Researcher: The target is a DUF3016 domain-containing protein from Alteromonas, possibly just one domain of it. Its site is an exposed strand edge with neighboring loops and helices.

Target sequence: MRNIWLGAIPALVMLGASPAHAAELTVNWDAPEDFTDVKPVNEGRKHFRERTLQTLETYLSELAATLPPQQKLSLTVTDLDLAGEVWPSSFVGLGNSSADVRLVKRLYIPKMTFRYTLVDETGALVKQADVRLKDMGFMDGVSSRIKEEPLGYEKHMIKEWFTEEFEPQLSAKL

Starting minibinder, 80 residues: GEVHFQFTFKEPVGKVRIIIFRVDDDGNEIIEDDPNETGLIFEKDLSNLKKGDQVTVRIPEWDEKKWAKFGIRIERLPDN

Modelled complex:
Amino acid sequence: MRNIWLGAIPALVMLGASPAHAAELTVNWDAPEDFTDVKPVNEGRKHFRERTLQTLETYLSELAATLPPQQKLSLTVTDLDLAGEVWPSSFVGLGNSSADVRLVKRLYIPKMTFRYTLVDETGALVKQADVRLKDMGFMDGVSSRIKEEPLGYEKHMIKEWFTEEFEPQLSAKL
Amino acid sequence: GEVHFQFTFKEPVGKVRIIIFRVDDDGNEIIEDDPNETGLIFEKDLSNLKKGDQVTVRIPEWDEKKWAKFGIRIERLPDN
């Protein structure tokens, strides 16, 4: 049972209700065509990149919604390296039109480089940092359902960082 | 070590079989006549996949030497 409500009252019991309004998120993807690894096998590079970045931006918005209301989180992302490496399609069967394949080994860790700024409703700085994510244990914890989703390794890496980074803000919301 | 294969499907498919198999020096699938000399590394049946669906195959003990040369095949299976 998960019950989270906005406010300072410690006796609040929450039963799955959404917040009245949520922290705003803005993401600036800085020269994303130059990111280390956001590449498909056979899909158009621009289309794959746009879908990938939109998926991560949506996930970041979901995380940001758990911050205190009226706060604004801004990220500038300067690099993204997806887990694994693109595997060349040289196989027999349906050919290259059915699926793209990424080969994932422990050495092919996901990475993300960005800076963020968190401000309150007046624009005053709450927190800021330069962040370099490298999830060296990304293949551990095989029971996590988030890792089975599209971009699951990257989402898990981001969630682990977010939860630790903003622990004081998340605790104050209760 | 452990290896994962992430399959991202680019079109809807009904029933499919993912097959990971050994290949010889010419790139041909190794056909096993002996149960102790299998060319098969992994197989899994999937159904009702949509465009954009991602499936992760996990092989905990990948043999880098034995499976240095391998292929991947996705076969359509009959629907019922």
């Amino acid at each position: 049972m998960r019950n989270i409500w906005l406010g300072a009252i410690p006796a609040l019991v929450m039963l799955g209700a959404s917040p009245a309004h949520a922290a705003e998120l803005t993401v600036n993807w800085d020269a994303p065509e130059d990111f280390t690894d956001v590449k498909p096998v056979n899909e158009g590079r621009k289309h794959f990149r746009e879908r990938t970045l939109q998926t991560l931006e949506t996930y970041l918005s979901e995380l940001a919604a758990t911050l205190p209301p009226q706060q604004k989180l801004s990220l500038t992302v300067t690099d993204l390296d997806l887990a694994g490496e693109v595997w060349p399609s040289s196989f027999v069967g349906l050919g290259n039109s059915s699926a793209d394949v990424r080969l994932v080994k422990r050495l092919y860790i996901p990475k993300m480089t960005f800076r963020y700024t968190l401000v309150d409703e007046t624009g005053a700085l709450v927190k800021q940092a330069d962040v370099r994510l490298k999830d060296m244990g990304f293949m551990d914890g095989v029971s996590s359902r988030i890792k089975e989703e599209p971009l699951g390794y990257e989402k898990h890496m981001i969630k682990e960082w977010f939860t630790e980074e903003f622990e004081p803000q998340l605790s104050a919301k209760l | 070590g452990e290896v994962h294969f992430q399959f991202t499907f680019k079109e809807p498919v009904g029933k499919v079989r993912i097959i990971i198999f050994r290949v010889d020096d010419d790139g041909n699938e190794i056909i096993e006549d002996d149960p102790n000399e299998t060319g098969l590394i992994f197989e899994k049946d999937l159904s009702n996949l949509k465009k954009g669906d991602q499936v992760t195959v996990r092989i905990p003990e990948w043999d880098e030497k034995k499976w240095a040369k391998f292929g991947i095949r996705i076969e359509r299976l009959p629907d019922n």

How do they meet?

Modeller: The binder's first strand pairs with the target's, making backbone hydrogen bonds to target D100, R102 and V104. All structures and binding effects here are computed estimates, which only experiments could confirm. Each variant is compared with the template, the best design so far. Replaced residues are the binder's, and the residues they touch are the target's.

Researcher: What does F5Y/F9K do?

Modeller: In the pairing strand, F5 rests against V101 and L103, and F9 against A99. The modelled interface deteriorates, and the variant has no reliable placement. Adding a hydroxyl and a charge probably suits these nonpolar partners poorly, though either replacement could be responsible.

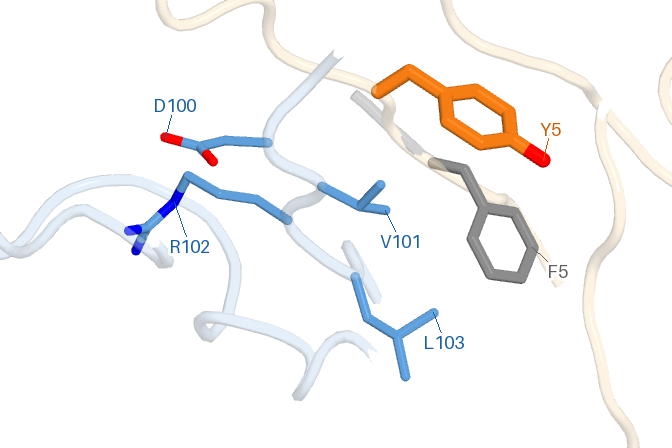
F5Y, with the variant laid onto the earlier pose near target D100 to L103, shows the old side chain gray, the new one orange and target residues blue. In every panel, a dashed line is a polar contact in that particular model; the discussion ignores those that don't recur across predictions.

Researcher: And I72F, in the fifth strand?

Modeller: I72 packs against W87 and F91. The modelled interface is about as good as before. The new ring meets V101 instead, apparently trading one hydrophobic contact for another.

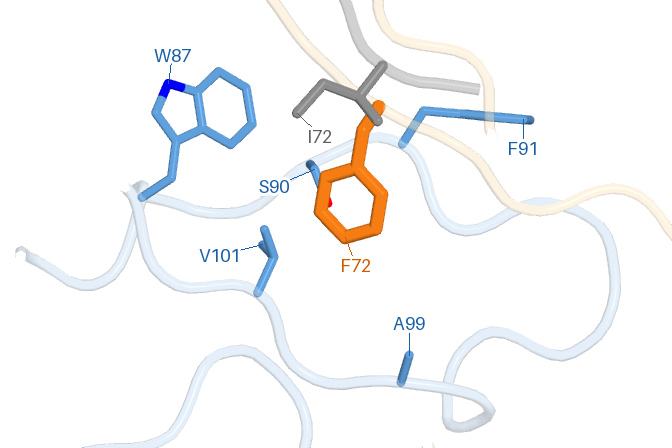
I72F is shown with target W87, F91 and V101.

Researcher: What about E11D/R73E?

Modeller: Loop residue E11 lies against S98, while strand residue R73 only grazes F91, V92 and G93. The pair is computed to be neutral. D11 just brushes S98 and E73 brushes G93, so both positions seem peripheral.

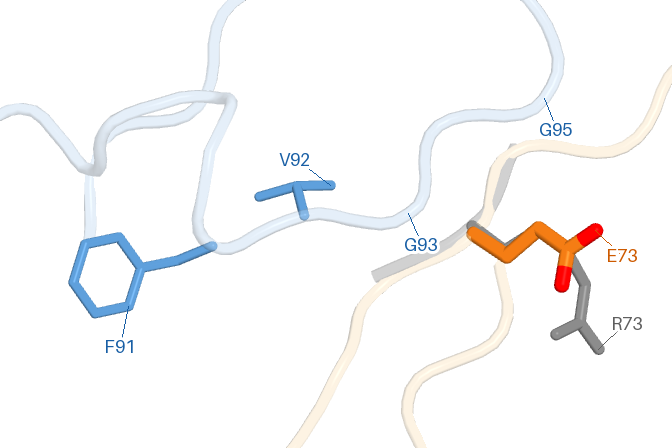
R73E appears beside target F91, V92 and G93.

Researcher: How does V3Q/R76M fare?

Modeller: V3, in the pairing strand, leans on K105; R76 has no lasting target contact. This variant is computed to be strongly unfavorable, and its pose is uncertain. Glutamine may lose valine's nonpolar packing and preference for strands, but R76M could contribute too.

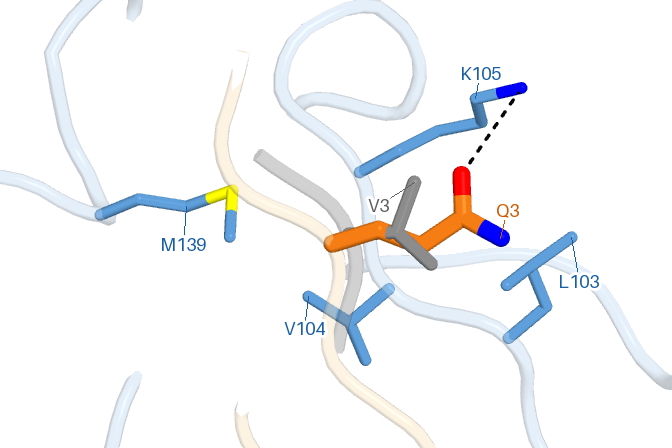
V3Q is drawn with target L103, V104 and K105.

Researcher: And V3K/E64A?

Modeller: Both old residues meet K105, V3 by packing and loop residue E64 through a salt bridge. The modelled interface deteriorates sharply, leaving no dependable pose. Adding a positive charge beside that lysine while removing a negative one plausibly causes repulsion, though the effects cannot be separated.

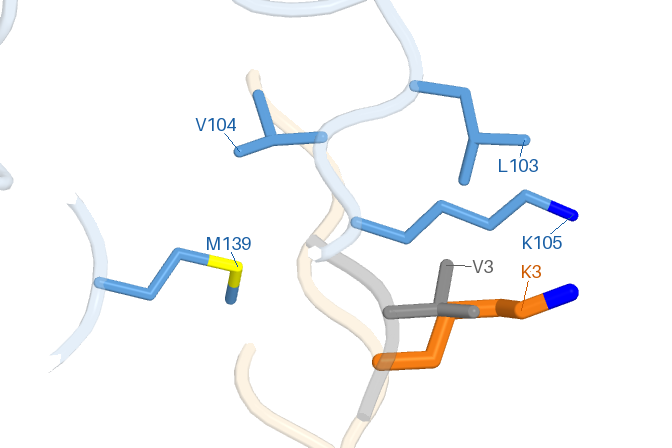
V3K is drawn near target L103, V104 and K105.

Researcher: What happens with I72L?

Modeller: The template still has isoleucine against W87 and F91. The modelled interface holds steady. Leucine, like phenylalanine, shifts to V101, suggesting latitude in hydrophobic shape here.

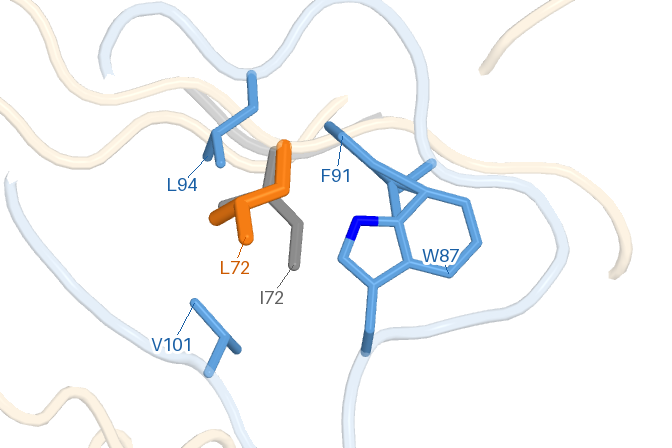
I72L is shown among target W87, F91 and V101.

Researcher: What about the loop replacements E2Q/Q54D?

Modeller: E2 packs against M139, and Q54 skims E148 through L151. The computed effect is negligible. Q2 keeps M139, D54 brushes P150, and binder F70 picks up target L103. The packing on methionine apparently needs no charge.

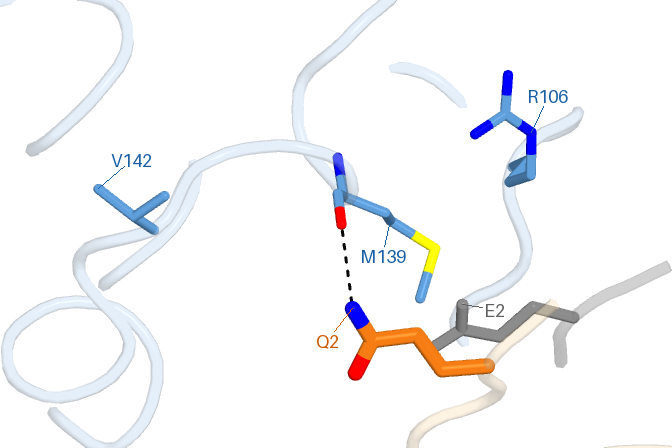
E2Q appears with target R106, M139 and V142.

Researcher: And E2L/R76L?

Modeller: Again E2 touches M139, while R76 has no regular partner. The modelled interface neither improves nor deteriorates. L2 retains the contact and L76 finds none, so extra hydrophobicity seems to add little.

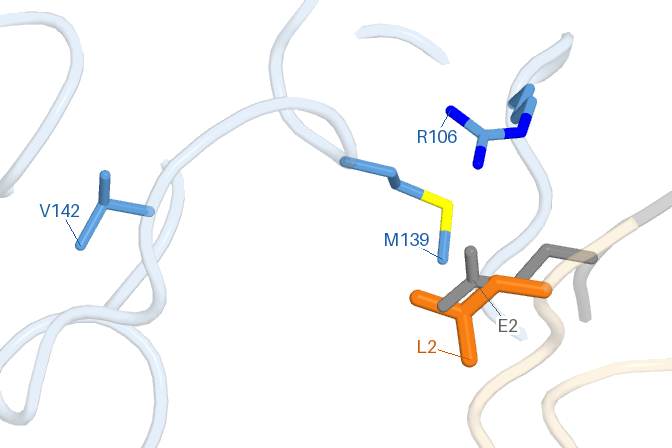
E2L appears with target R106, M139 and V142.

Researcher: What does V3W/I72W do?

Modeller: V3 contacts K105, and I72 contacts W87 and F91. Together the replacements are computed to be neutral. W3 covers L103 and K105, and W72 meets S97 and V101, while binder E64 loses its salt bridge. Both positions evidently have room, and new packing may offset that loss.

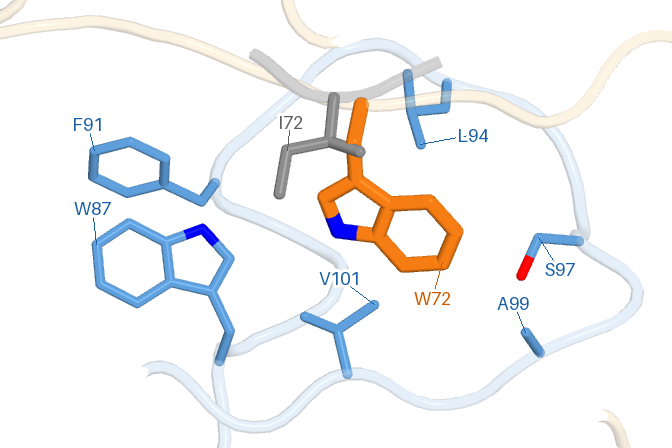
I72W is shown with target W87, F91, S97 and V101.

Researcher: And P35D?

Modeller: This loop proline makes no consistent target contact. The modelled interface is essentially unchanged. Aspartate makes none either, which probably explains the indifference.

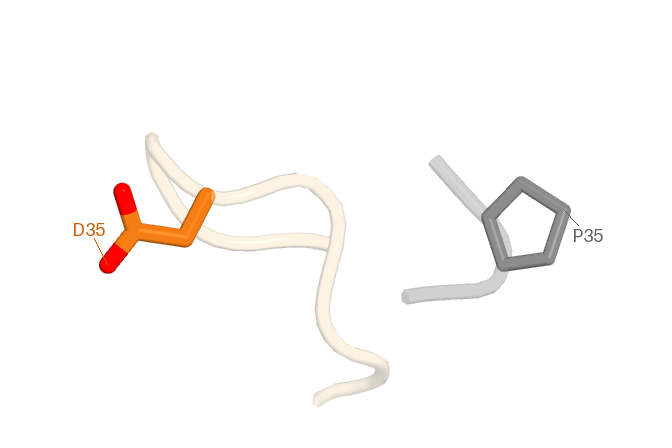
P35D is shown with the old binder laid onto the new pose and no target residue close enough to draw.

Researcher: How about K51P/R58I?

Modeller: Binder K51, in a loop, has no stable target contact. R58, in the fourth strand, packs against V142 and hydrogen-bonds to its backbone. The modelled interface improves, and this becomes the template. I58 now packs against K147, as does binder H4, and binder E2 forms a salt bridge with it. Binder K10 also gains packing on target E43, while K10 and E11 lose theirs on target S98. Removing arginine may let the target's lysine approach, although P51, still without a partner, could help by stiffening its loop.

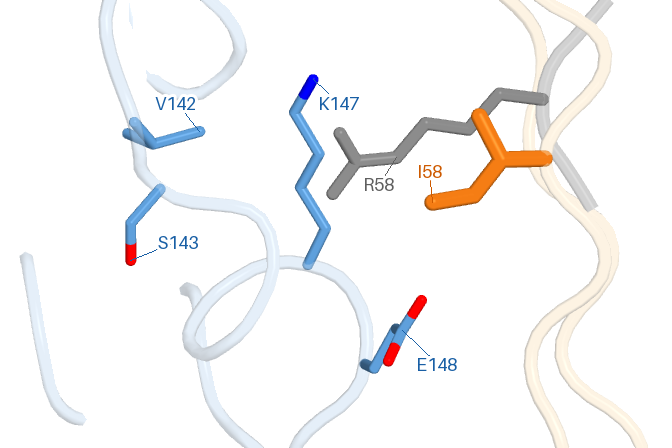
R58I is drawn with target V142, K147 and E148.

Researcher: What does T8K/G27L do to that template?

Modeller: T8 pairs through its backbone with D100; loop residue G27 has no persistent partner. The variant is computed to be unfavorable. K8 keeps the pairing but sits near target R51, so like charges may repel. L27 reaches F91, and binder K10 loses its packing on target N42 and E43. Neither replacement is isolated.

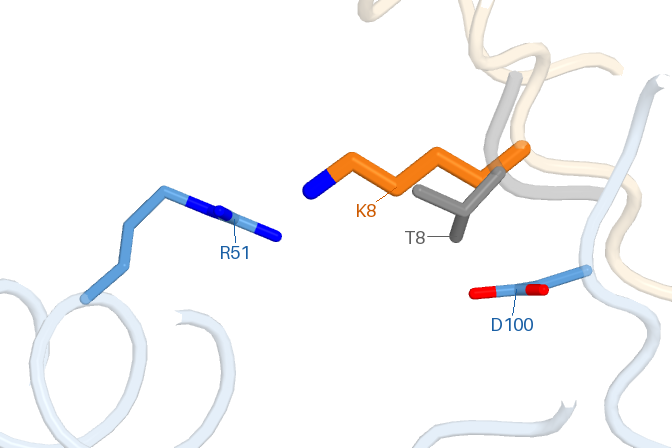
T8K is shown with target R51 and D100.

Researcher: And T56K?

Modeller: T56, in the fourth strand, packs against E148. The modelled interface deteriorates. Lysine hydrogen-bonds to the backbone of K147, but binder E2 and H4 both lose their contacts with that residue. The long, positive side chain probably displaces the target's lysine.

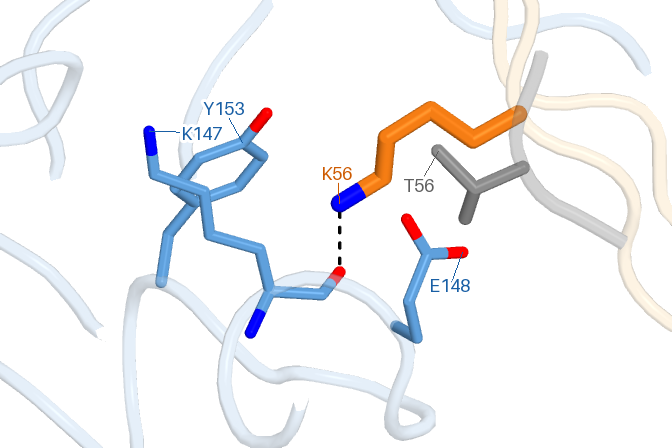
T56K is shown with target K147, E148 and Y153.

Researcher: What about V3Y?

Modeller: In this template V3 touches L103 and K105. The replacement is computed to make little difference. Tyrosine keeps both and hydrogen-bonds to K105, while binder E64 loses its salt bridge, perhaps an even exchange.

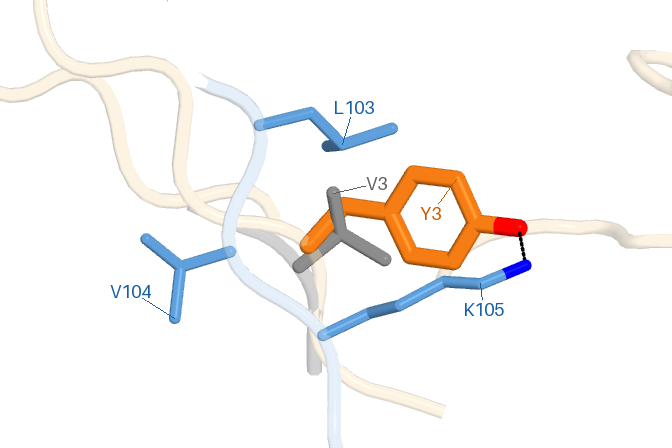
V3Y appears beside target L103, V104 and K105.

Researcher: And H4Q, in the pairing strand?

Modeller: H4 pairs with the backbone of V104, packs against V104, M139, K147 and Y153, and hydrogen-bonds to Y153. The replacement is computed to be favorable and is carried forward. Glutamine keeps all of these except the K147 packing. Its flexible amide may fit the hydrogen bond better, but the contacts alone do not explain the gain.

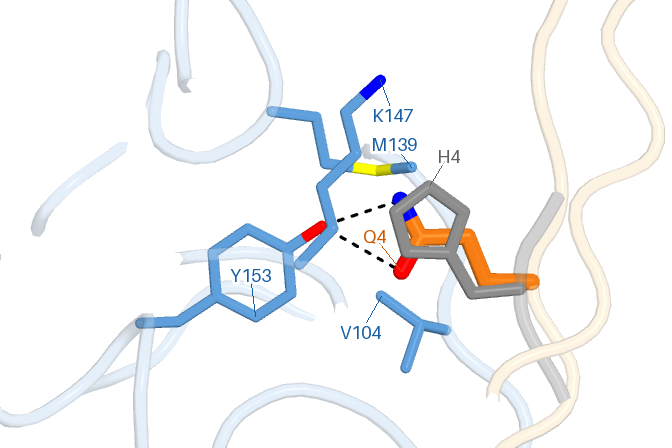
H4Q is drawn among target V104, M139, K147 and Y153.

Researcher: How does G39R/E64D fare?

Modeller: G39, in the third strand, has no steady partner, and E64 forms the salt bridge with K105. The modelled interface improves, so both enter the template. D64 keeps the bridge, and R39 makes no lasting contact. Binder Q4 now packs against target K147, and binder Q54 hydrogen-bonds to that lysine's backbone. A shorter acid or a firmer strand without glycine might settle the pose; neither is tested alone.

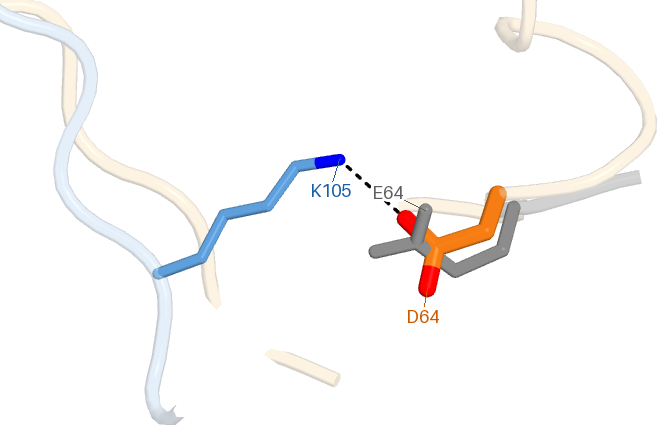
E64D is shown with target K105.

Researcher: What about T56Y/F70L?

Modeller: T56 now hydrogen-bonds to the K147 backbone and packs against E148; F70, in the fifth strand, rests on W87. The pair is computed to be highly unfavorable. Y56 lies against E148 and E149 without that bond, and L70 moves to F91. Binder Q4 gains a bond to the target's K147 backbone but loses its Y153 bond and its packing on M139 and K147. Bulk at 56, the lost aromatic contact at 70, or both may be responsible.

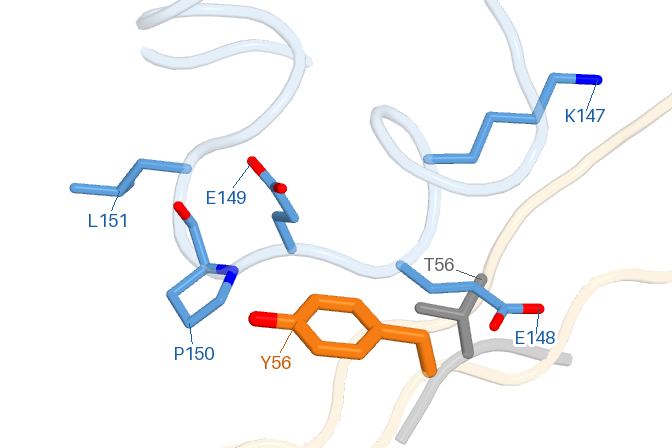
T56Y appears with target K147 through L151.

Researcher: And I74N?

Modeller: I74, in the fifth strand, only brushes G93 and A99. The modelled interface deteriorates. Asparagine grazes L94 and A99, while binder F5 loses target V101 and binder Q54 loses its bond to target K147. Such light direct contacts explain little; isoleucine may instead support the binder's sheet.

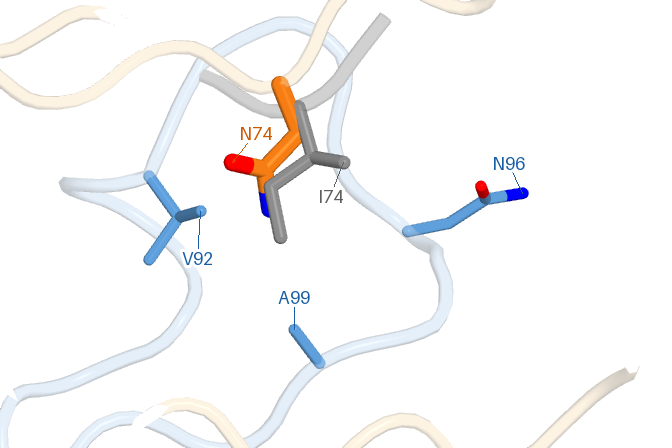
I74N is shown near target V92, N96 and A99.

Researcher: Which design comes out best overall?

Modeller: The one carrying H4Q/G39R/K51P/R58I/E64D. Its modelled interface improves greatly on the start and is predicted with confidence.

Final sequence: GEVQFQFTFKEPVGKVRIIIFRVDDDGNEIIEDDPNETRLIFEKDLSNLKPGDQVTVIIPEWDDKKWAKFGIRIERLPDN

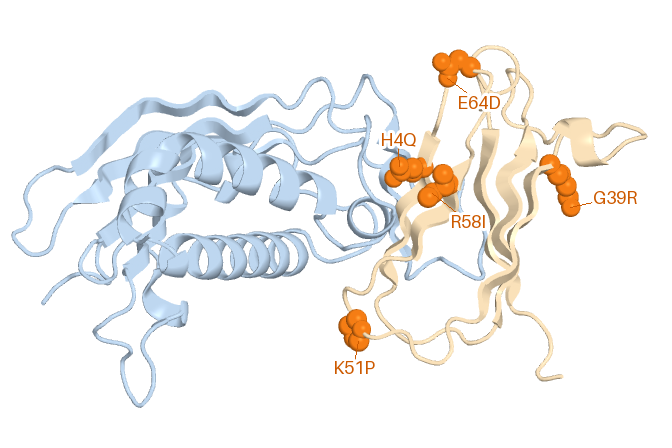
The whole final complex has the target pale blue, the binder pale orange and the side chains that differ from the start as orange spheres.

Researcher: So what does this target want from a binder?

Modeller: The predictions favor a strand paired along target S98 to V104, with binder F5, F7 and F9 covering target L103, V101 and A99. They favor glutamine at binder position 4, hydrogen-bonding to target Y153, and valine or an aromatic residue at 3. Around target K147, the preferred design offers an acid at 2, backbone hydrogen bonds from Q54 and a compact T56, and nonpolar I58. It also keeps D64 by target K105, F70 on target W87, and isoleucine at 74, while 72 accepts varied hydrophobic residues.

The predictions argue against lysine at 56 and asparagine at 74. More tentatively, because these replacements come in pairs, they discourage polar replacements at 5 and 9, glutamine or lysine at 3, positive charge at 8 near target R51, and tyrosine at 56.